The target, an endonuclease from Neorickettsia, had the sequence: MLKRSYRRSLNDLVGRLAEMIVALHLSIKGYMLLCRRYRNPYCELDLVCAKHEVLLFAEVKFRSSLQAVETMVDYARMEKMYPASEIFCTEFELYYRFERIFKVFLITPSVLQIITL

The starting antibody Fv had the sequence: VH: EVQLVQSGAEVKKPGASVKVSCKASGYTSPLAILHWVRQAPGQGLEWIGGILLNWNEAKYRQKFQGRVTMTADTSTSTVYMELSSLRSEDTAVYYCARFPTPYDSDDDDADTAVWGQGTLVTVSS VL: DVQVTQSPSSLSASVGDRVTITCRSSQSVYERYGYTRLSWYLHKPGKAPQLLIYEASNRASGVPDRFSGSGSGTDFTLTISSLQPEDFATYYCMQKRGTRVTFGQGTKVEIK

Backbone model:
């Protein structure tokens, strides 16, 4: 049995806490969490969630300040996430009919910001 | 650890129906697909269909289309396969199974297969 | 539906022999972005099938290194480099395409 060995650092713990906060937020909004940290040789997605026939692909970023925020909302981010969503839907073909939504959740010590792509 | 536990053996007459259950004990991923595979005496493994547990969405091999129905009860993590209009050639051991995935995640292992213990269904007059 | 054909359907071999089993799919198992979803299983009477190889060439955990898989597209091979007494069984290739699964008809490996 192959098991991923996680080296825990302070940054990894903060990242996992941020993902848990976003997952809880989405659960309160009625989303079902389908998968955490979906990874294969071609892509990685932080959270994949569904509500009704909507499939939400969420990327979670932790930053120490808001100055990094402007790089989270650009076309290059969508170009990464959209092919990853195609890979996911190729594996789980029943979700091809779902509407796809892509969001970036930026967490700082004082702010949760949500950017819809 | 994930285990798949199936209902007990059944004896049926031709023309009847049989409903076999498969309960997943332990973790149940929302992406889980549970498959049904049978093996008749002297025959190979034959895929019958698969069901996406949380969406109650099933796909069937064409040979069984119209005779098989798969359903899921997510509250009990149990899948059912019902095969109707039974014939003697439907005598087989019926397995439920979860196959390996081509991806890693925090919720699934890529290199494992899980099989139920099998359910013998005998169709005889 | 996809058809998967194994060759040979049976063979006789002695302990220590090199055994080669082939699997041909009527449609390419190459998925978008390069995935290969072909697996090999060992099956003995009275037991559930045992996974040997996944994604054409990866050995499952606990599987001895005498088992190897290769191939791409429509043609795939399972090789047992030195057959052991416990390897007398029926072998199946399995193609997965989304939800749909197709098994080969099986190859029975018997003692000579």
């Amino acid at each position: 049995m192959l098991k991923r060995s996680y080296r825990r650092s302070l940054n990894d713990l903060v990242g996992r806490l941020a993902e848990m906060i976003v997952a809880l937020h989405l659960s309160i909004k009625g989303y079902m969490l389908l998968c955490r940290r979906y990874r294969n040789p071609y892509c990685e997605l932080d959270l994949v969630c569904a509500k009704h026939e909507v499939l939400l692909f969420a990327e979670v970023k932790f930053r120490s300040s808001l100055q990094a925020v402007e790089t989270m909302v650009d076309y290059a981010r969508m170009e990464k996430m959209y092919p990853a969503s195609e890979i996911f839907c190729t594996e789980f073909e029943l979700y091809y009919r779902f509407e796809r939504i892509f969001k970036v959740f930026l967490i700082t010590p004082s702010v949760l910001q949500i950017i819809t792509l | 650890e994930v285990q798949l536990v199936q209902s007990g053996a059944e004896v049926k007459k031709p023309g009847a129906s049989v409903k076999v259950s498969c309960k997943a004990s332990g973790y149940t991923s929302p992406l889980a697909i549970l498959h049904w595979v049978r093996q008749a005496p002297g025959q190979g493994l034959e895929w019958i269909g698969g069901i996406l547990l949380n969406w109650n969405e099933a796909k069937y091999r064409q040979k069984f289309q119209g005779r098989v129905t798969m359903t899921a009860d997510t509250s009990t993590s149990t899948v059912y396969m019902e095969l109707s209009s039974l014939r003697s050639e439907d005598t087989a051991v019926y397995y439920c199974a979860r196959f390996p995935t081509p991806y890693d995640s925090d919720d699934d292992d890529a290199d494992t297969a899980v099989w139920g213990q099998g359910t013998l269904v005998t169709v005889s007059s | 539906d996809v058809q998967v054909t194994q060759s040979p359907s049976s063979l006789s071999a002695s302990v220590g022999d090199r055994v080669t089993i082939t699997c041909r799919s009527s449609q390419s198992v190459y998925e978008r972005y390069g995935y290969t979803r072909l697996s090999w299983y060992l099956h003995k009477p009275g037991k559930a099938p045992q996974l040997l190889i996944y994604e054409a060439s990866n050995r499952a955990s606990g599987v001895p290194d005498r088992f190897s898989g290769s191939g791409s597209g429509t043609d795939f091979t399972l090789t047992i480099s030195s057959l052991q007494p416990e390897d007398f069984a029926t072998y199946y290739c399995m193609q997965k395409r989304g939800t749909r699964v197709t098994f080969g008809q099986g190859t029975k490996v018997e003692i000579k």

The site joined a basic stretch of the target, around Arg36 and Arg39, to a hydrophobic surface including Leu34, Phe88, Phe92, Leu94 and Tyr95. CDR-H3 ran along the former, CDR-H1 and CDR-H2 covered the latter, and VL reached target Tyr42, Ile87, Glu91 and Glu93. Binder residues are marked VH or VL and numbered sequentially along each chain; unmarked residues belong to the target.

Each mutant was compared with the baseline, the best design up to that point. Nothing was assayed: structures and binding effects alike were computed.

## Mutant 1: VH Asp104Tyr

Carrying VH Asp104Tyr, the binder was essentially unchanged in predicted binding. This CDR-H3 position kept its main-chain hydrogen bond to Arg39, which does not require a particular side chain. The ring added packing against Arg39, while VH Asp106 lost packing against Arg36. The baseline was retained.

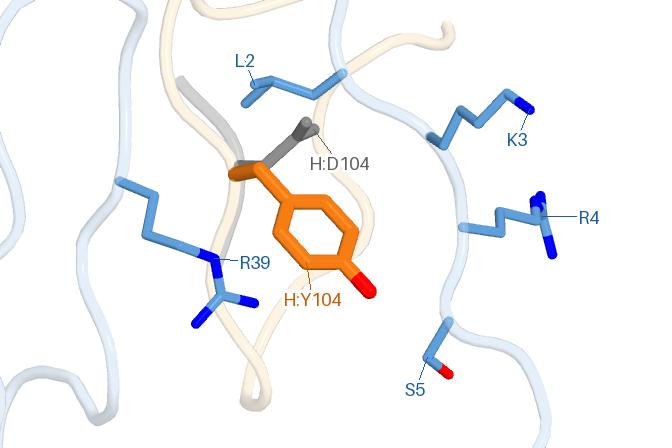
VH Asp104Tyr near Arg4 and Arg39, with the old side chain gray, the new one orange and target residues blue. These views use one predicted model apiece and draw its polar contacts as dashes; the text goes by what most predictions agree on, which may be fewer bonds.

## Mutant 2: VH Asp104Glu

Predicted engagement of the target by the VH Asp104Glu mutant waned. Glutamate preserved the charge while lengthening the side chain, but the complex could not be modelled reliably, leaving the fate of the Arg39 hydrogen bond unknown. The replacement was dropped.

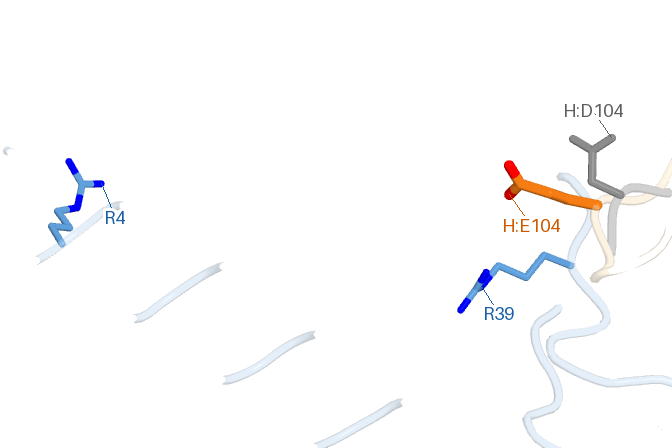
VH Asp104Glu with target Arg4 and Arg39.

## Mutant 3: VH Pro102His and Ser105Phe

With VH Pro102His and VH Ser105Phe, binding was expected to be poorer. In the baseline CDR-H3, the proline rested against Glu91 and the serine grazed Cys35 through Tyr38. Larger rings may have crowded the loop, but the pose was uncertain and neither replacement was isolated. Neither was kept.

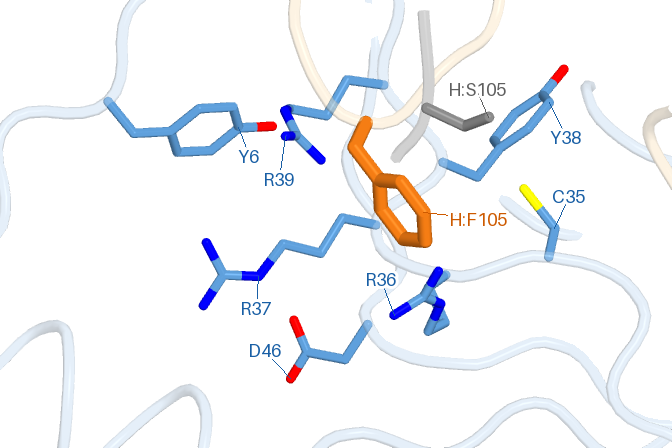
VH Ser105Phe, laid onto the baseline pose, beside target Cys35 through Arg39.

## Mutant 4: VH Asp104Glu and Asp111Gly

Carrying VH Asp104Glu and VH Asp111Gly, the binder was predicted to roughly match the baseline, which stood. The glutamate preserved the backbone bond to Arg39, and VH position 111 made no lasting contact before or after. These contacts did not explain why glutamate was tolerated here but not alone.

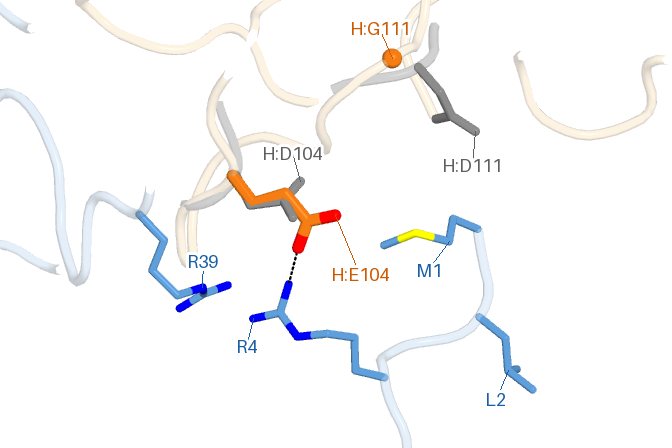
VH Asp104Glu and Asp111Gly with target Arg4 and Arg39.

## Mutant 5: VH Asp106Tyr and Asp111Met

Modelled engagement weakened with VH Asp106Tyr and VH Asp111Met, and both were discarded. In CDR-H3, VH Asp106 had formed salt bridges with Arg16 and Arg39 and a backbone bond with Arg36. Removing a carboxylate from such basic surroundings was a plausible cause, although the mutant had no dependable pose and the methionine may have contributed.

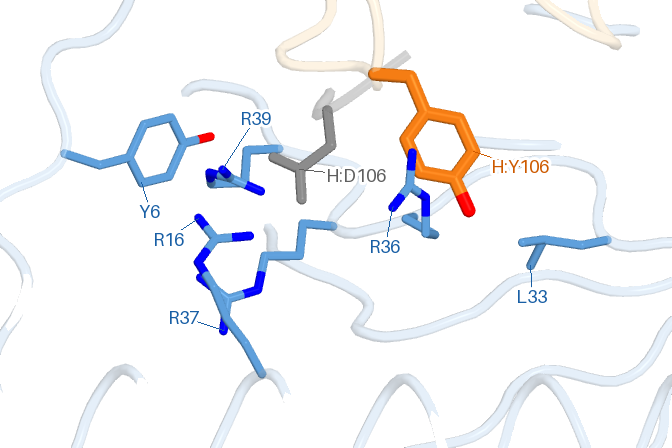
VH Asp106Tyr, laid onto the baseline pose, among target Arg16, Arg36, Arg37 and Arg39.

## Mutant 6: VH Trp55Phe and Thr112Ser

When VH Trp55Phe and VH Thr112Ser were made, predicted binding was poorer. The CDR-H2 tryptophan had lain against Met32, Tyr95 and Phe98 and hydrogen-bonded to Tyr95; the CDR-H3 threonine had no stable contact. Phenylalanine is smaller and lacks the indole NH, but with no trustworthy pose the loss could not be assigned to either replacement. The baseline remained.

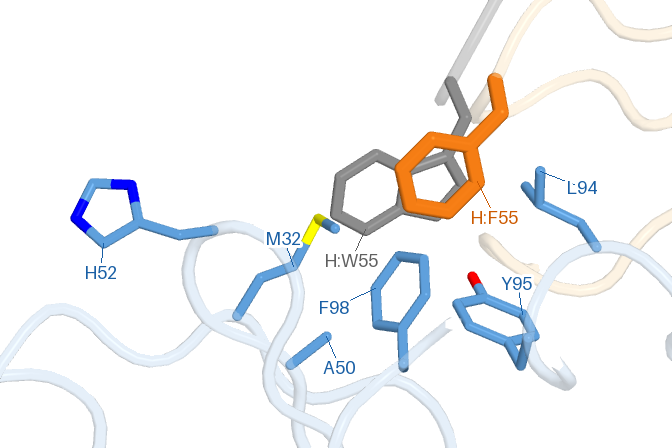
VH Trp55Phe near target Met32, Leu94, Tyr95 and Phe98.

## Mutant 7: VL Gly98Lys

Carrying VL Gly98Lys, the binder was impaired in predicted binding and was set aside. The CDR-L3 glycine had only brushed Thr90, Glu91 and Glu93. Although lysine might seem suited to acidic neighbours, the loop may have needed glycine's small size or backbone freedom. The pose was too uncertain to check this.

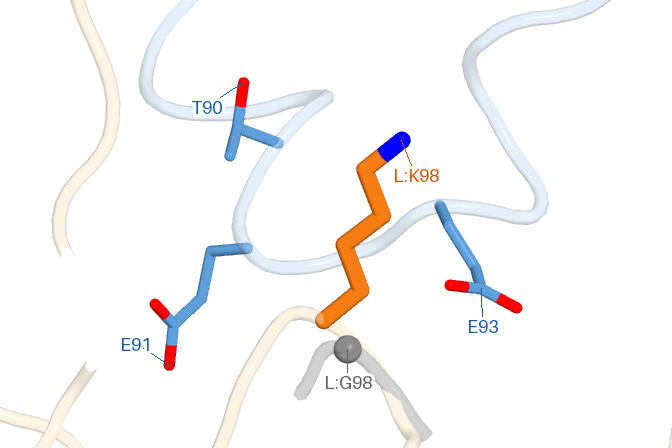
VL Gly98Lys beside target Thr90, Glu91 and Glu93.

## Mutant 8: VH Pro102Asp and VL Tyr33Trp

Computed engagement declined with VH Pro102Asp and VL Tyr33Trp. The proline had touched Glu91, while the CDR-L1 tyrosine had packed against Tyr42, Glu86 and Ile87, with a backbone hydrogen bond to Tyr42. Repulsion from Glu91 and the bulk of tryptophan were both possible causes, but no reliable structure emerged. Neither replacement went forward.

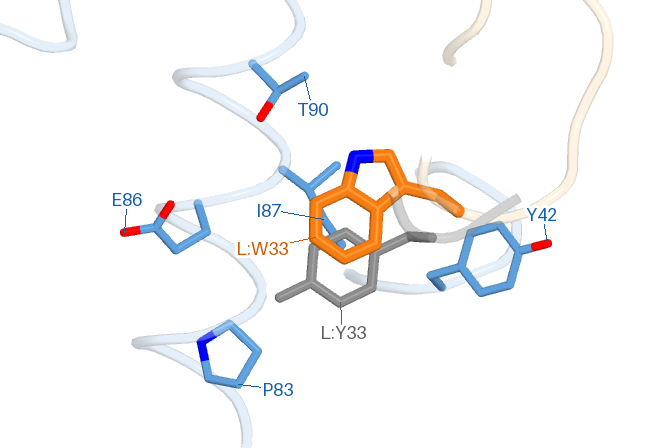
VL Tyr33Trp near target Tyr42, Pro83, Glu86 and Ile87.

## Mutant 9: VL Tyr33Arg and Tyr54Ile

With VL Tyr33Arg and VL Tyr54Ile, binding was expected to be weaker, so the baseline stood. Arginine offered a charge complementary to Glu86 but gave up the aromatic ring against Tyr42 and Ile87. VL Tyr54, a framework residue without steady target contact, could have mattered indirectly. An unresolved pose left both readings open.

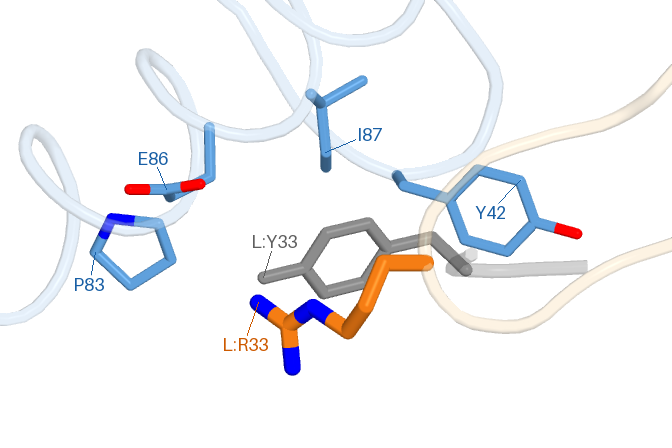
VL Tyr33Arg with target Tyr42, Pro83, Glu86 and Ile87.

## Mutant 10: VH Pro102Asn

Carrying VH Pro102Asn, the binder was improved in predicted binding and became the baseline. Where proline had simply rested on Glu91, asparagine hydrogen-bonded to it, packed against Tyr38 and bonded to the Arg39 backbone. A free backbone NH and a neutral amide probably suited this polar spot between opposite charges.

The pose also shifted. VH Lys59 gained a salt bridge with Glu93, VH Tyr103 reached Cys35, and VH Asp104 paired with the Arg36 backbone. Meanwhile VH Trp55 left Met32 and Phe98, and VH Glu57 lost its salt bridge with Arg97.

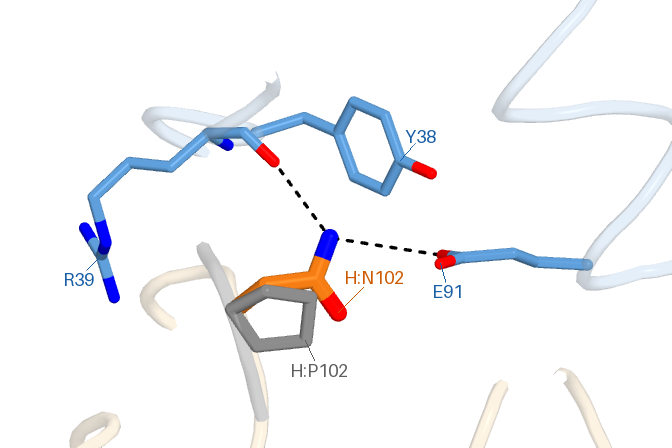
VH Pro102Asn with target Tyr38, Arg39 and Glu91, the old binder laid onto the new pose.

## Mutant 11: VH Leu52Tyr and Trp55Phe

Predicted engagement intensified with VH Leu52Tyr and VH Trp55Phe, and both CDR-H2 replacements entered the baseline. The leucine had by now only skimmed Leu94, whereas tyrosine packed against Phe92 and Leu94 and hydrogen-bonded to the Glu93 backbone. Phenylalanine kept the tryptophan's contact with Leu94 but not Tyr95. Elsewhere, VH Ile33 met Phe92 and VL Arg37 and VL Lys96 regained Glu91, while VH Asn102 lost a bond to the Arg39 backbone.

Tyrosine's longer reach may have helped, but it was not tested alone. VH Trp55Phe had also appeared in the poorer mutant 6, with a different partner and baseline, so its own effect remained unknown.

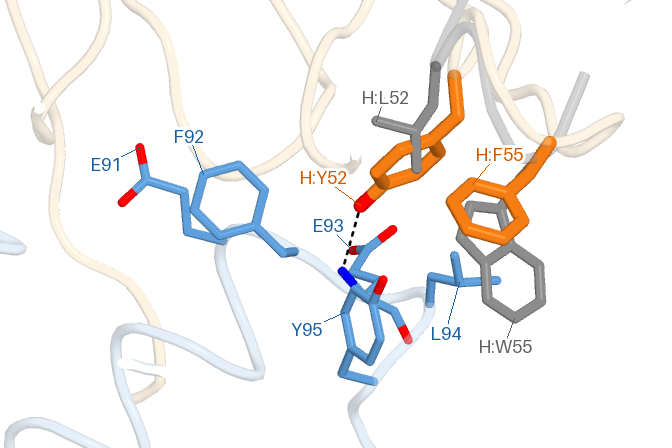
VH Leu52Tyr and Trp55Phe beside target Glu91 through Tyr95.

## Mutant 12: VH Pro30Phe and Ala110Gln

When VH Pro30Phe and VH Ala110Gln were made, binding was predicted to be far poorer. In CDR-H1, phenylalanine touched Met32 and Leu34 as proline had; in CDR-H3, glutamine lost alanine's faint contact with Arg39. VH Ile33 also parted from Phe92, and VH Asp104 lost a salt bridge with Arg37. These modest changes did not clearly explain so large a decline. The pair was rejected.

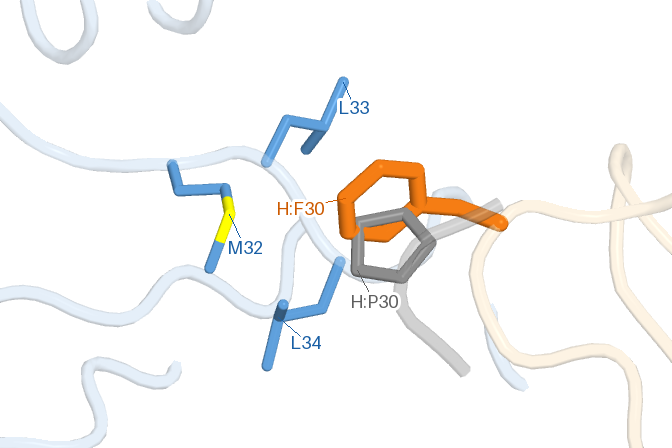
VH Pro30Phe beside target Met32, Leu33 and Leu34.

## Mutant 13: VH Leu31Ile and Asp104Tyr

Carrying VH Leu31Ile and VH Asp104Tyr, the binder was severely impaired in predicted binding and was not retained. In CDR-H1, isoleucine kept leucine's contacts with Leu34, Cys35, Phe88, Phe92 and Tyr95, though its branching may have fitted less well. Tyrosine kept the backbone bond to Arg36 but forfeited packing there and the salt bridges that aspartate now made with Arg37 and Arg39. Its tolerance in mutant 1 may not have carried over to this pose, but the replacements could not be separated.

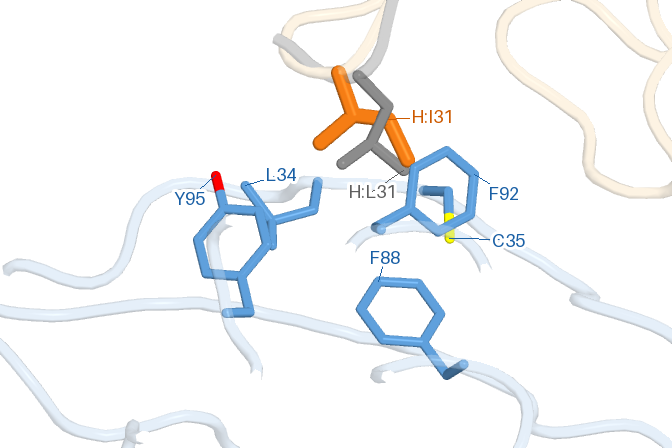
VH Leu31Ile among target Leu34, Cys35, Phe88, Phe92 and Tyr95.

## Mutant 14: VH Asp104Pro and Asp109Pro

Modelled engagement strengthened with VH Asp104Pro and VH Asp109Pro, giving a new baseline. VH Pro104 exchanged the aspartate's salt bridges and Arg36 contacts for a backbone bond to Arg39, so those bridges were not indispensable. VH position 109 had no persistent contact in either form.

As the pose shifted, VH Phe55 met Met32, VH Lys59 packed against Glu93 and VH Thr101 against Glu91. VH Leu31 left Cys35, VH Ile33 left Phe92, and VH Asn102 lost its backbone bond to Arg39. The prolines may have stiffened CDR-H3 in a favorable shape, though neither could be credited alone.

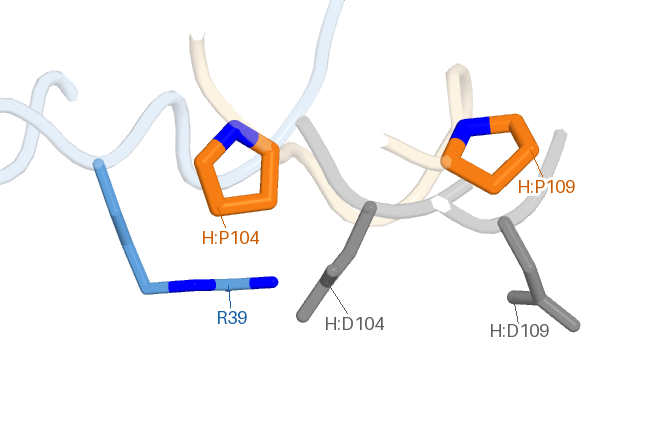
VH Asp104Pro and Asp109Pro with target Arg39, the old binder laid onto the new pose.

## Mutant 15: VH Thr101Ser

With VH Thr101Ser, binding was expected to be comparable. Lacking threonine's methyl group, this CDR-H3 residue only grazed Glu91, and VH Tyr103 lost its backbone bond to that glutamate. Those contacts apparently mattered little, and the baseline kept threonine.

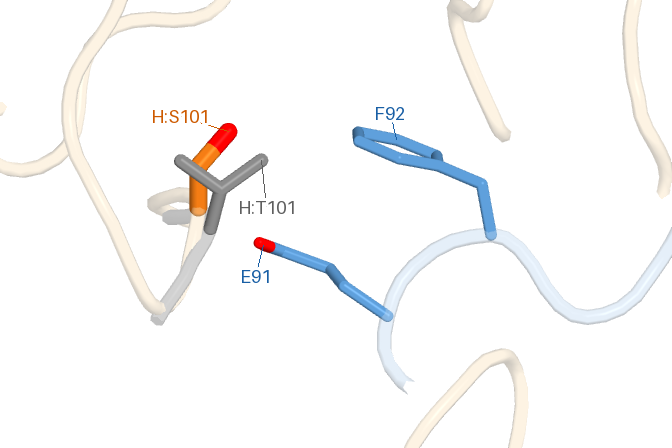
VH Thr101Ser beside target Glu91 and Phe92.

## The resulting design

The best design overall was mutant 14, combining VH Leu52Tyr, Trp55Phe, Pro102Asn, Asp104Pro and Asp109Pro with an unchanged VL. Its interface was modelled with confidence, and its predicted binding was far better than that of the starting design.

Its sequence was: VH: EVQLVQSGAEVKKPGASVKVSCKASGYTSPLAILHWVRQAPGQGLEWIGGIYLNFNEAKYRQKFQGRVTMTADTSTSTVYMELSSLRSEDTAVYYCARFPTNYPSDDDPADTAVWGQGTLVTVSS VL: DVQVTQSPSSLSASVGDRVTITCRSSQSVYERYGYTRLSWYLHKPGKAPQLLIYEASNRASGVPDRFSGSGSGTDFTLTISSLQPEDFATYYCMQKRGTRVTFGQGTKVEIK

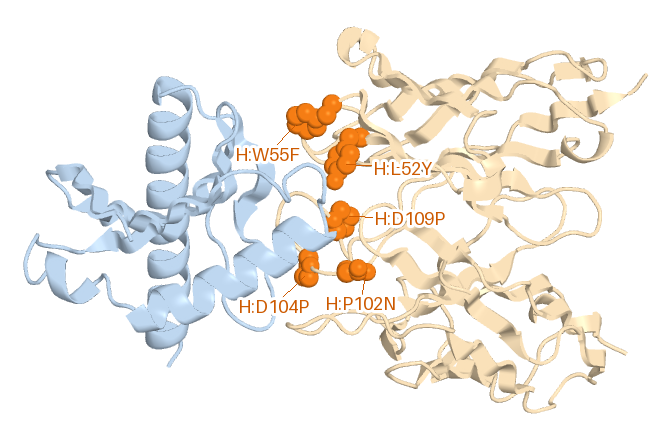
The whole final complex, with the target pale blue, the binder pale orange and side chains differing from the start as orange spheres.

On the hydrophobic surface, the predictions favored VH Pro30 against Leu34, VH Leu31 among Phe88, Phe92 and Tyr95, and the aromatic pair VH Tyr52 and VH Phe55 around Leu94. Along the basic stretch, the preferred design held the acidic VH Asp106 against Arg16 and Arg39 and VH Asp107 against Arg36, in a loop with prolines at VH 104 and 109. Glu91 was met by the neutral, polar VH Asn102 and the basic VL Lys96, while VH Tyr103 and VL Tyr33 supplied aromatic packing around Tyr38, Tyr42 and Ile87.

The predictions disfavored lysine at VL 98 and, on its own, glutamate at VH 104. More tentatively, because the evidence came from paired replacements, they argued against bulky rings at VH 30, 105 and 106, isoleucine at VH 31, histidine or aspartate at VH 102, and tryptophan or arginine at VL 33. Overall, they favored close packing and backbone hydrogen bonding over simply adding bulk or charge.